# Minibinder substitutions against an Acidobacteriota cyclic nucleotide-binding domain-containing protein

Target sequence: MGKMALIEKVLFLQNVELLSQLSPEQLSRIALITRETEMPRGKVIFREKERSDSLYVIVEGKVALESNGERILVAGEREAIGTWALLDDEPMLLTATVTEDARLLEIPREDFYDLLADHSEVMQNIFHALVRRIRKLIEK

Starting binder, 84 residues: MSEELRKEAREAFERLKKKYEEVEEKGEEADDEADKLAVKLMRSVLQVLNLAAEVGDEELFDELYRFGEDFLERWRRRRRRRRR

Modelled complex:
């Protein structure tokens, strides 16, 4: 069982866009609430129209994101999936299915909210990262 | 089509302003509850920011961004005072 040490998680997480504005100390706080998870090809991580209790960061492998059976995109290393849990309580927009054996860092939704409530500076940096992401999605 | 969605986005912002006042009021009374409400408010701000971006209302987007920034700064100041 390949477990990442805390420092390995921090070094990895600093390369994730959602977390890119966080300091090493703030990344350590995130890393402490992560759970390392392995999922084989074919495993469904979450389904559209269902609620997810976690968001995930892909350490290794690939995950297809699909709607109504149509593949919309494939997420890989350093990409976060299930980030809609940060925006609302609405059901997932896409179904996430593992397409290459994956190693993931799972961030439980409630633990993440508790962390944000306890560390307003983390929330501020997450806010900035999400605003940047939203601006990138606006078509010109 | 997008007129109704644009109107909805503006109305959502007005509701956020009321929520902000509630969070400000509770921030002086209950540390844990106030912080949880602050996270909920910021989630709501992000939802309306996404809607404003979707409908192309740049003015609303900028107002929401400044609103969120102002709230975060005040929340951080209150947190610092409590730790002293």
């Amino acid at each position: 069982m390949g477990k990442m040490a805390l420092i390995e998680k921090v070094l990895f997480l600093q390369n994730v866009e959602l977390l890119s504005q966080l300091s090493p100390e703030q990344l350590s706080r995130i890393a402490l609430i992560t759970r390392e998870t392995e999922m084989p090809r074919g495993k469904v991580i979450f389904r559209e129209k269902e609620r997810s209790d976690s968001l995930y960061v892909i350490v290794e492998g690939k995950v297809a994101l699909e709607s109504n059976g149509e593949r919309i995109l494939v997420a890989g290393e350093r990409e976060a999936i299930g980030t809609w849990a940060l925006l609302d309580d609405e059901p997932m927009l896409l179904t996430a299915t593992v397409t290459e054996d994956a190693r993931l860092l799972e961030i439980p939704r409630e633990d993440f909210y508790d962390l944000l409530a306890d560390h307003s500076e983390v929330m501020q940096n997450i806010f900035h990262a999400l605003v940047r992401r939203i601006r990138k999605l606006i078509e010109k | 089509m997008s007129e109704e969605l644009r109107k909805e986005a503006r109305e959502a912002f007005e509701r956020l302003k009321k929520k902000y006042e509630e969070v400000e009021e509770k921030g002086e009374e209950a540390d844990d509850e106030a912080d949880k409400l602050a996270v909920k408010l910021m989630r709501s701000v992000l939802q309306v920011l996404n809607l404003a971006a979707e409908v192309g209302d740049e003015e609303l987007f900028d107002e929401l961004y400044r609103f969120g920034e102002d709230f975060l700064e005040r929340w951080r100041r209150r947190r610092r005072r409590r730790r002293r």

The binder's second and third helices lay against a mostly helical site on the target. It comprised a hydrophobic strip (Leu116, Met123, Phe127, Leu130, Val131, Ile134, Ile138), a polar rim (Asp118, Ser120, Gln124, His128) and an acidic loop around Asp88. Below, residues numbered 84 or higher are the target's, and the rest are the binder's.

All structures and outcomes here were computed, and none was checked by experiment. Each mutant was made from, and compared with, the best design so far, called the template.

## 1. Positions 35 and 53

Glutamate went in place of Asp35, which touched target Ala117, and leucine in place of Ala53, which touched Ile138. Following these substitutions, predicted binding was greatly reduced. No reliable pose emerged, so crowding by the larger side chains was only a guess.

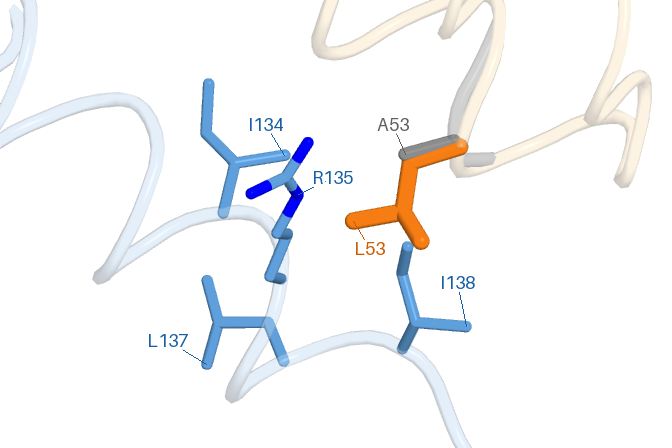
Leucine (orange) in place of Ala53 (gray), overlaid on the earlier pose, with target Ile134, Arg135, Leu137 and Ile138 (blue). The close-ups each come from a single predicted structure, whose polar contacts are dashed; only those that persist from model to model count as bonds in the text.

## 2. Positions 72 and 76

Tyrosine went in place of Leu72, which lay against target Gln124 and Phe127, and histidine in place of Arg76, which touched Ser120 and Glu121 and hydrogen-bonded to Gln124. The mutant showed far poorer predicted binding. Its placement was uncertain; rigid rings may have fitted badly where more flexible chains had been.

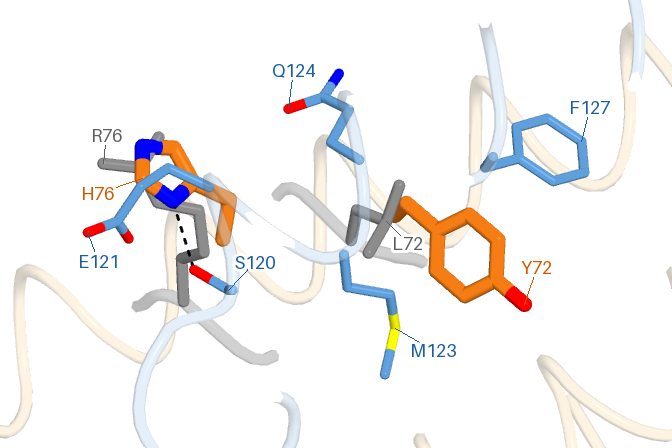
Tyr72 and His76 with target Ser120, Glu121, Met123, Gln124 and Phe127.

## 3. Positions 68, 69 and 73

Proline went in place of Gly68, aspartate in place of Glu69 and valine in place of Glu73. Gly68 and Glu73 had grazed target Phe127 and Gln124 respectively, while Glu69 touched Phe127 and hydrogen-bonded to His128. As modeled, the set appeared to impair binding severely. The pose was unreliable, but proline, lacking a backbone hydrogen-bond donor, plausibly disrupted helix 3.

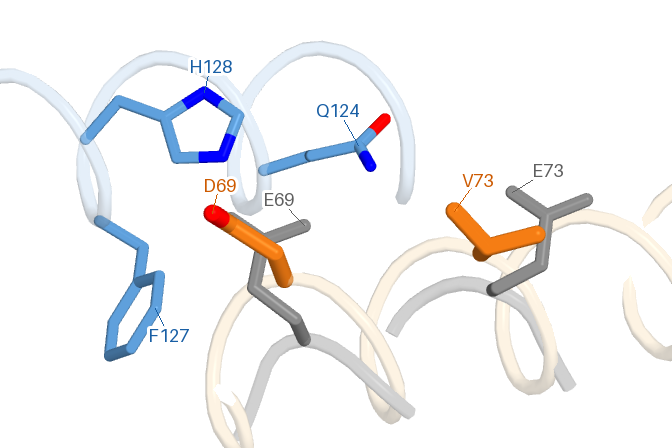
Asp69 and Val73, overlaid on the earlier pose, with target Gln124, Phe127 and His128.

## 4. Positions 1, 50 and 76

Serine went in place of the non-contacting Met1, leucine in place of Asn50, which brushed target Trp84 and Ile134, and glutamine in place of Arg76, beside Ser120, Glu121 and Gln124. With these in place, the binder was predicted to outperform the template, and succeeded it.

Leu50 packed against Glu90, Leu93 and Ile134, Gln76 kept the hydrogen bond to Gln124, and Arg43 moved its salt bridge from Asp89 to Asp88. A nonpolar side chain probably suited Ile134 better than an amide, though no substitution was tested alone.

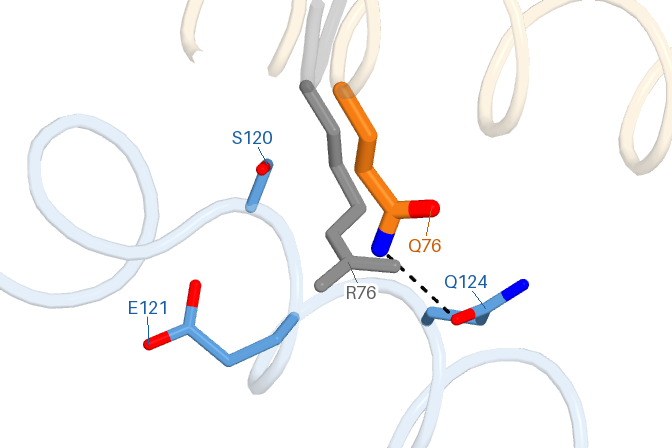
Glutamine in place of Arg76, with target Ser120, Glu121 and Gln124.

## 5. Positions 23 and 47

Isoleucine went in place of Val23, away from the interface, and lysine in place of Gln47, which touched target Leu87 and hydrogen-bonded to the Asp88 backbone. This mutant was predicted to bind more tightly and became the template. Lys47 only skimmed Leu87 and Glu90, so its contacts did not explain the gain, although positive charge may have suited the acidic loop.

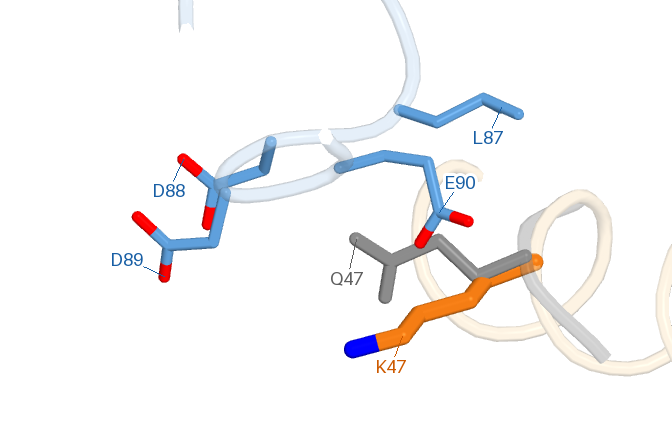
Lysine in place of Gln47, with target Leu87, Asp88, Asp89 and Glu90.

## 6. Positions 49 and 79

The binder received methionine in place of Leu49, which rested on target Phe127, and lysine in place of Arg79, which hydrogen-bonded to the backbone of Ala117 and Asp118. A predicted enhancement of binding followed, and this became the template.

Met49 reached Val131 as well as Phe127, Lys79 kept both hydrogen bonds, and Lys47 now formed a salt bridge with Glu90. Methionine's longer, flexible chain may have covered the hydrophobic strip better.

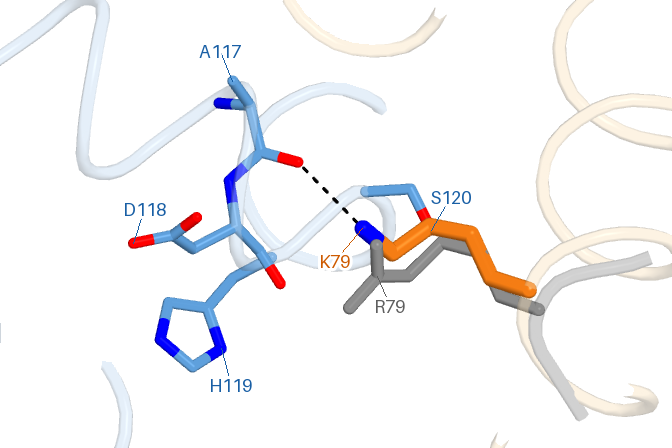
Lysine in place of Arg79, with target Ala117, Asp118, His119 and Ser120.

## 7. Positions 31 and 44

Lysine went in place of Asp31, which had no steady contact, and alanine in place of Ser44, which grazed target Asp88. Afterward, predicted binding was essentially unaltered, and the template stayed. Neither new residue engaged the target, suggesting that both were peripheral.

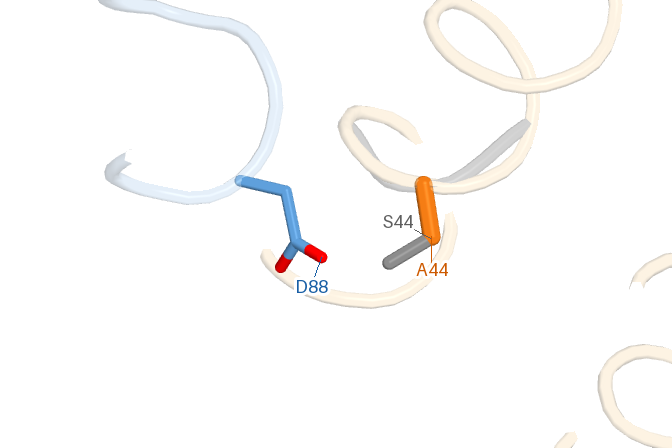
Alanine in place of Ser44, with target Asp88.

## 8. Positions 39, 44 and 79

Serine went in place of Val39, aspartate in place of Ser44 and histidine in place of Lys79. Val39 had packed against target Leu116 and Ala117, Ser44 had grazed Asp88, and Lys79 had bonded to the backbone of Ala117 and Asp118. The mutant showed much poorer predicted binding.

Ser39 merely brushed Met123, Asp44 made no steady contact, and His79 touched Asp118 without either hydrogen bond. Lost hydrophobic packing and lost backbone bonds could both have contributed.

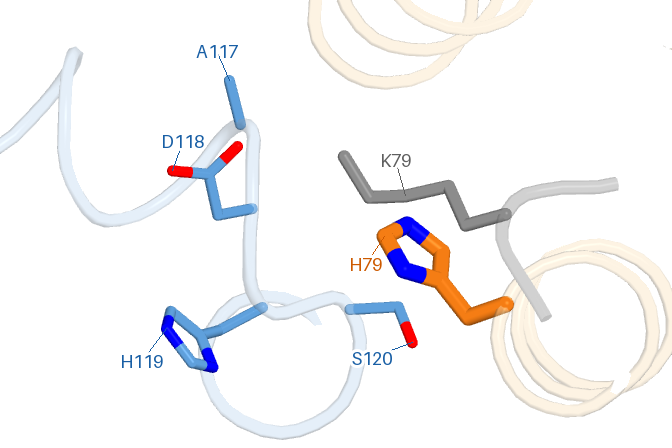
Histidine in place of Lys79, with target Ala117, Asp118, His119 and Ser120.

## 9. Positions 46 and 50

Glutamate went in place of Leu46, which met target Leu87, Phe127 and Leu130, and phenylalanine in place of Leu50, by now against Trp84 and Ile134. In the model, the pair appeared to impair binding. Phe50 kept both partners, whereas Glu46 lost Leu87. A carboxylate among nonpolar residues was the likelier cost, since it must shed water without compensation.

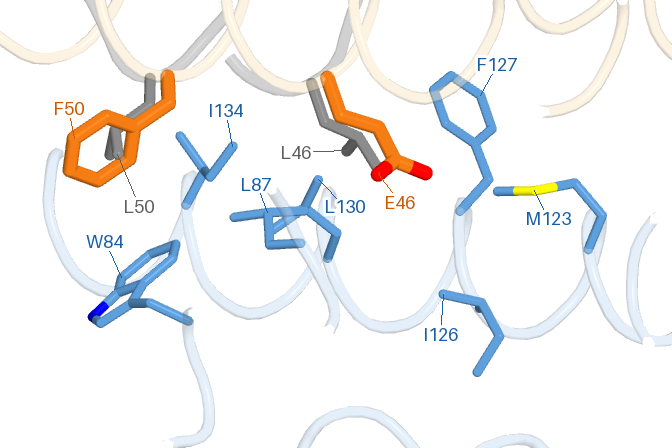
Glu46 and Phe50 with target Trp84, Leu87, Met123, Ile126, Phe127, Leu130 and Ile134.

## 10. Positions 65 and 83

Phenylalanine went in place of Tyr65, which packed against target Phe127 and Val131, and valine in place of the non-contacting Arg83. With both in place, the binder roughly matched the template in predicted binding and was not adopted. Phe65 kept both contacts and added His128, suggesting that the hydroxyl was dispensable.

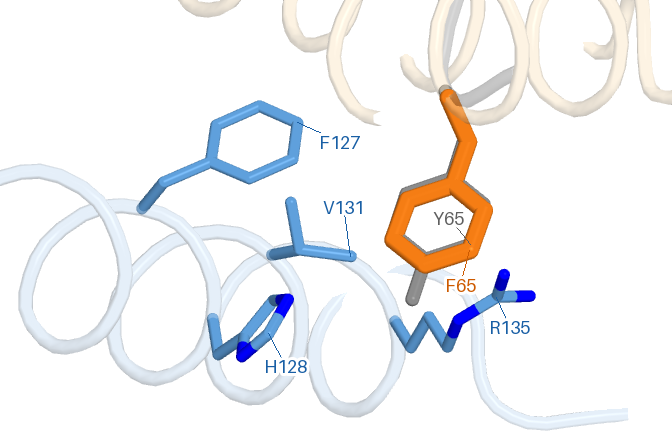
Phenylalanine in place of Tyr65, with target Phe127, His128, Val131 and Arg135.

## 11. Positions 79 and 83

Proline went in place of Lys79, the partner of the target backbone at Ala117 and Asp118, and aspartate in place of the non-contacting Arg83. This mutant was predicted to bind far less tightly. Neither new residue held a contact. Proline could not donate lysine's hydrogen bonds and may also have distorted the helix end.

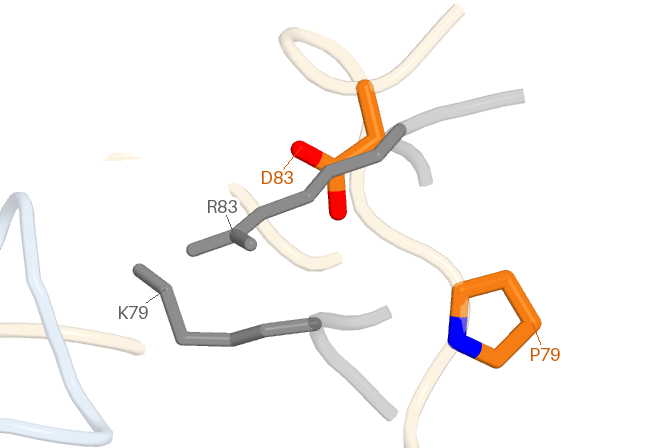
Pro79 and Asp83, with the old binder overlaid on the new pose and no target residue close enough to draw.

## 12. Positions 39 and 72

The binder received leucine in place of Val39, next to target Leu116 and Ala117, and serine in place of Leu72, next to Gln124 and Phe127. A large predicted impairment of binding followed. Leu39 traded Ala117 for Tyr113 and Met123, while Ser72 kept only Gln124. Uncovering part of Phe127 was probably costly, though the bulkier Leu39 may have shared responsibility.

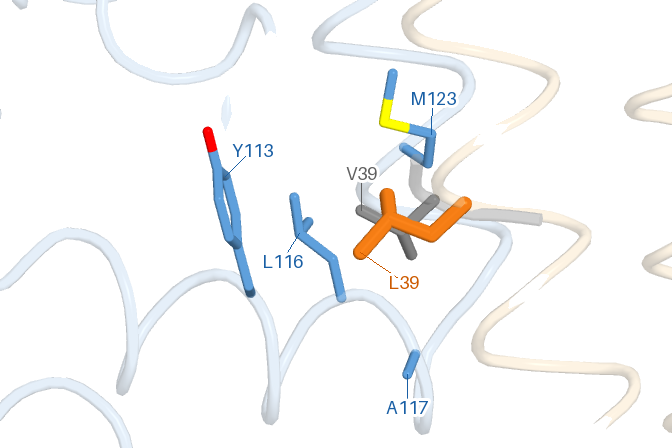
Leucine in place of Val39, with target Tyr113, Leu116, Ala117 and Met123.

## 13. Positions 27, 51 and 66

Proline went in place of Gly27, methionine in place of Leu51 and aspartate in place of Arg66, none of which steadily touched the target. Following these substitutions, predicted binding was about the same, and the template remained. The new residues also stayed clear of the target, and Pro27 was presumably tolerated because it sat in a loop.

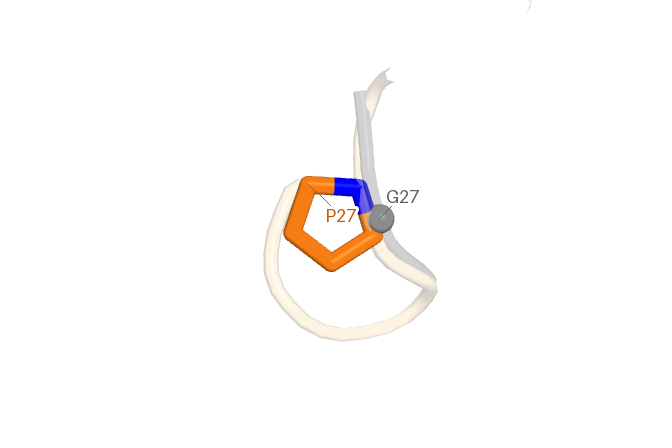
Proline in place of Gly27, with no target residue close enough to draw.

## 14. Positions 36 and 42

Methionine went in place of Lys36, which grazed target Ala117, and phenylalanine in place of Met42, which packed against Met123 and Phe127. The mutant showed poorer predicted binding. Met36 still only grazed Ala117. Phe42 added Leu116 and Ile126, but Trp75 lost Ala117 and Ser120, so the ring may have gained contacts at its neighbor's expense.

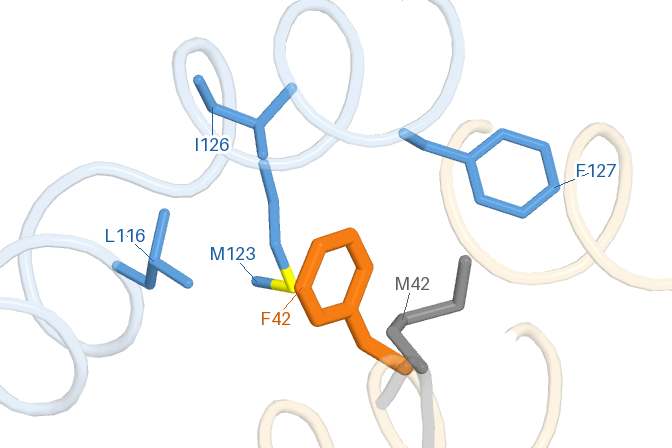
Phenylalanine in place of Met42, with target Leu116, Met123, Ile126 and Phe127.

## 15. Positions 35, 40 and 46

Glutamate went in place of Asp35, glutamine in place of Lys40 and valine in place of Leu46. Asp35 had touched target Ala117, Lys40 had skimmed Asp88, and Leu46 had met Leu87, Phe127 and Leu130. As modeled, the set appeared to impair binding greatly.

Glu35 approached the like-charged Asp118, Gln40 had no steady contact, Val46 fell short of Leu87, and Trp75 lost its packing. Repulsion and incomplete filling were both plausible causes. Glu35 had also featured in mutant 1, again with a large predicted loss.

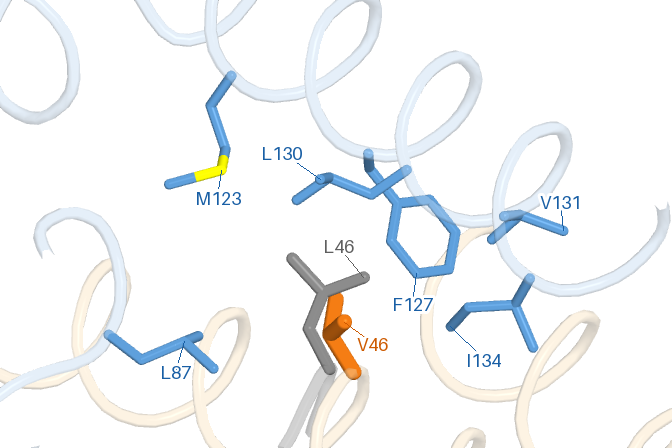
Valine in place of Leu46, with target Leu87, Met123, Phe127, Leu130, Val131 and Ile134.

## 16. Positions 65 and 72

Isoleucine went in place of both Tyr65, against target Phe127 and Val131, and Leu72, against Gln124 and Phe127. With these in place, the binder was predicted to underperform the template. Ile72 kept its partners, but Ile65 lost Phe127. Given the earlier tolerance of phenylalanine, position 65 seemed to favor an aromatic ring.

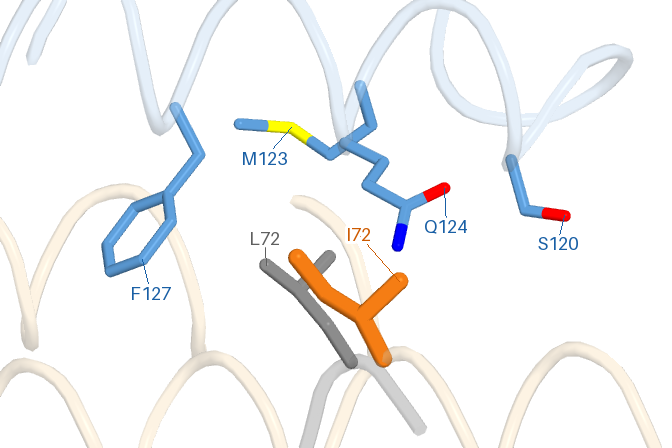
Isoleucine in place of Leu72, with target Ser120, Met123, Gln124 and Phe127.

## 17. Positions 62 and 76

Serine went in place of Asp62, which brushed target Arg135, and methionine in place of Gln76, which hydrogen-bonded to Gln124. This mutant was predicted to bind about as tightly as the template, which was retained. Ser62 made no steady contact. Met76 lay along Ser120, Glu121 and Gln124, perhaps offsetting the lost hydrogen bond with packing.

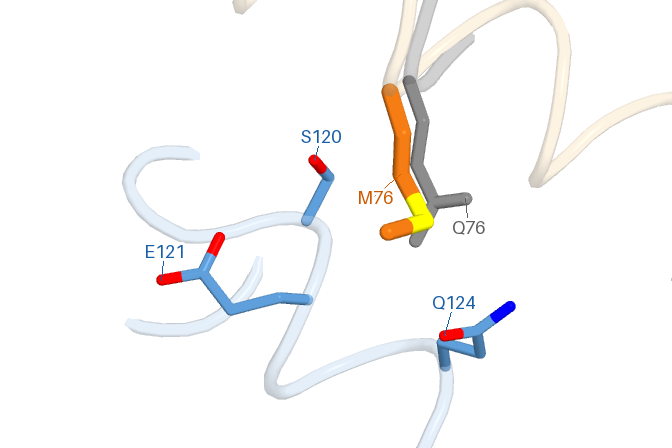
Methionine in place of Gln76, with target Ser120, Glu121 and Gln124.

## 18. Positions 46 and 75

The binder received methionine in place of Leu46, amid target Leu87, Phe127 and Leu130, and threonine in place of Trp75, which covered Ala117, Ser120 and Met123. A predicted impairment of binding followed. Met46 kept its partners and added Met123, while Thr75 only skimmed Ser120. Losing the broad indole surface was the more likely cause.

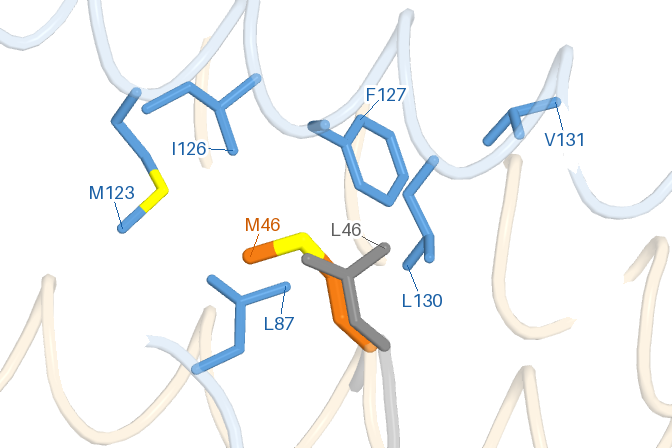
Methionine in place of Leu46, with target Leu87, Met123, Ile126, Phe127, Leu130 and Val131.

## The best design

Mutant 6 was the best overall, with a confidently modeled interface and far better predicted binding than the start. It carried Ser1, Ile23, Lys47, Met49, Leu50, Gln76 and Lys79.

Final sequence: SSEELRKEAREAFERLKKKYEEIEEKGEEADDEADKLAVKLMRSVLKVMLLAAEVGDEELFDELYRFGEDFLERWQRRKRRRRR

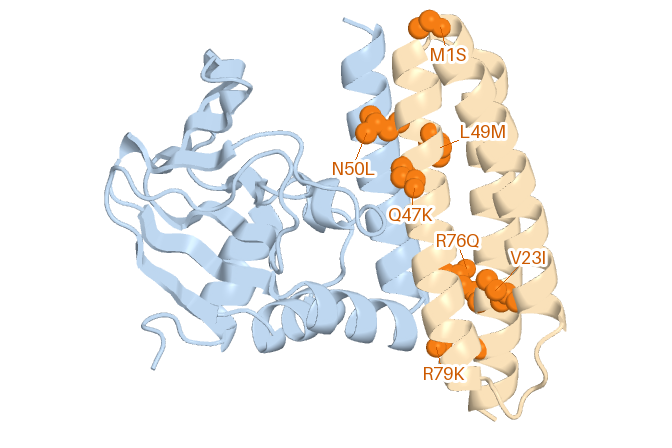
The final complex, with the target pale blue, the binder pale orange and side chains that differ from the start as orange spheres.

## What the target wanted

The predictions favored nonpolar cover around target Phe127, supplied by binder Met42, Leu46, Met49, Leu72 and an aromatic ring at 65. Leu50 and Phe61 extended it to Ile134, while Val39 and Trp75 covered the Ala117 end. At the edges, they favored Arg43 and Lys47 facing the acidic loop, Glu69 bonding to His128, glutamine or methionine at 76, and a long basic side chain at 79 to reach the backbone of Ala117 and Asp118.

Because substitutions came in groups, individual effects remained inferences. The predictions disfavored charge at 46, smaller side chains at 39, 46, 72 or 75, extra bulk at 39, 42, 53 or 72, glutamate at 35, histidine at 76 or 79, and proline within helix 3.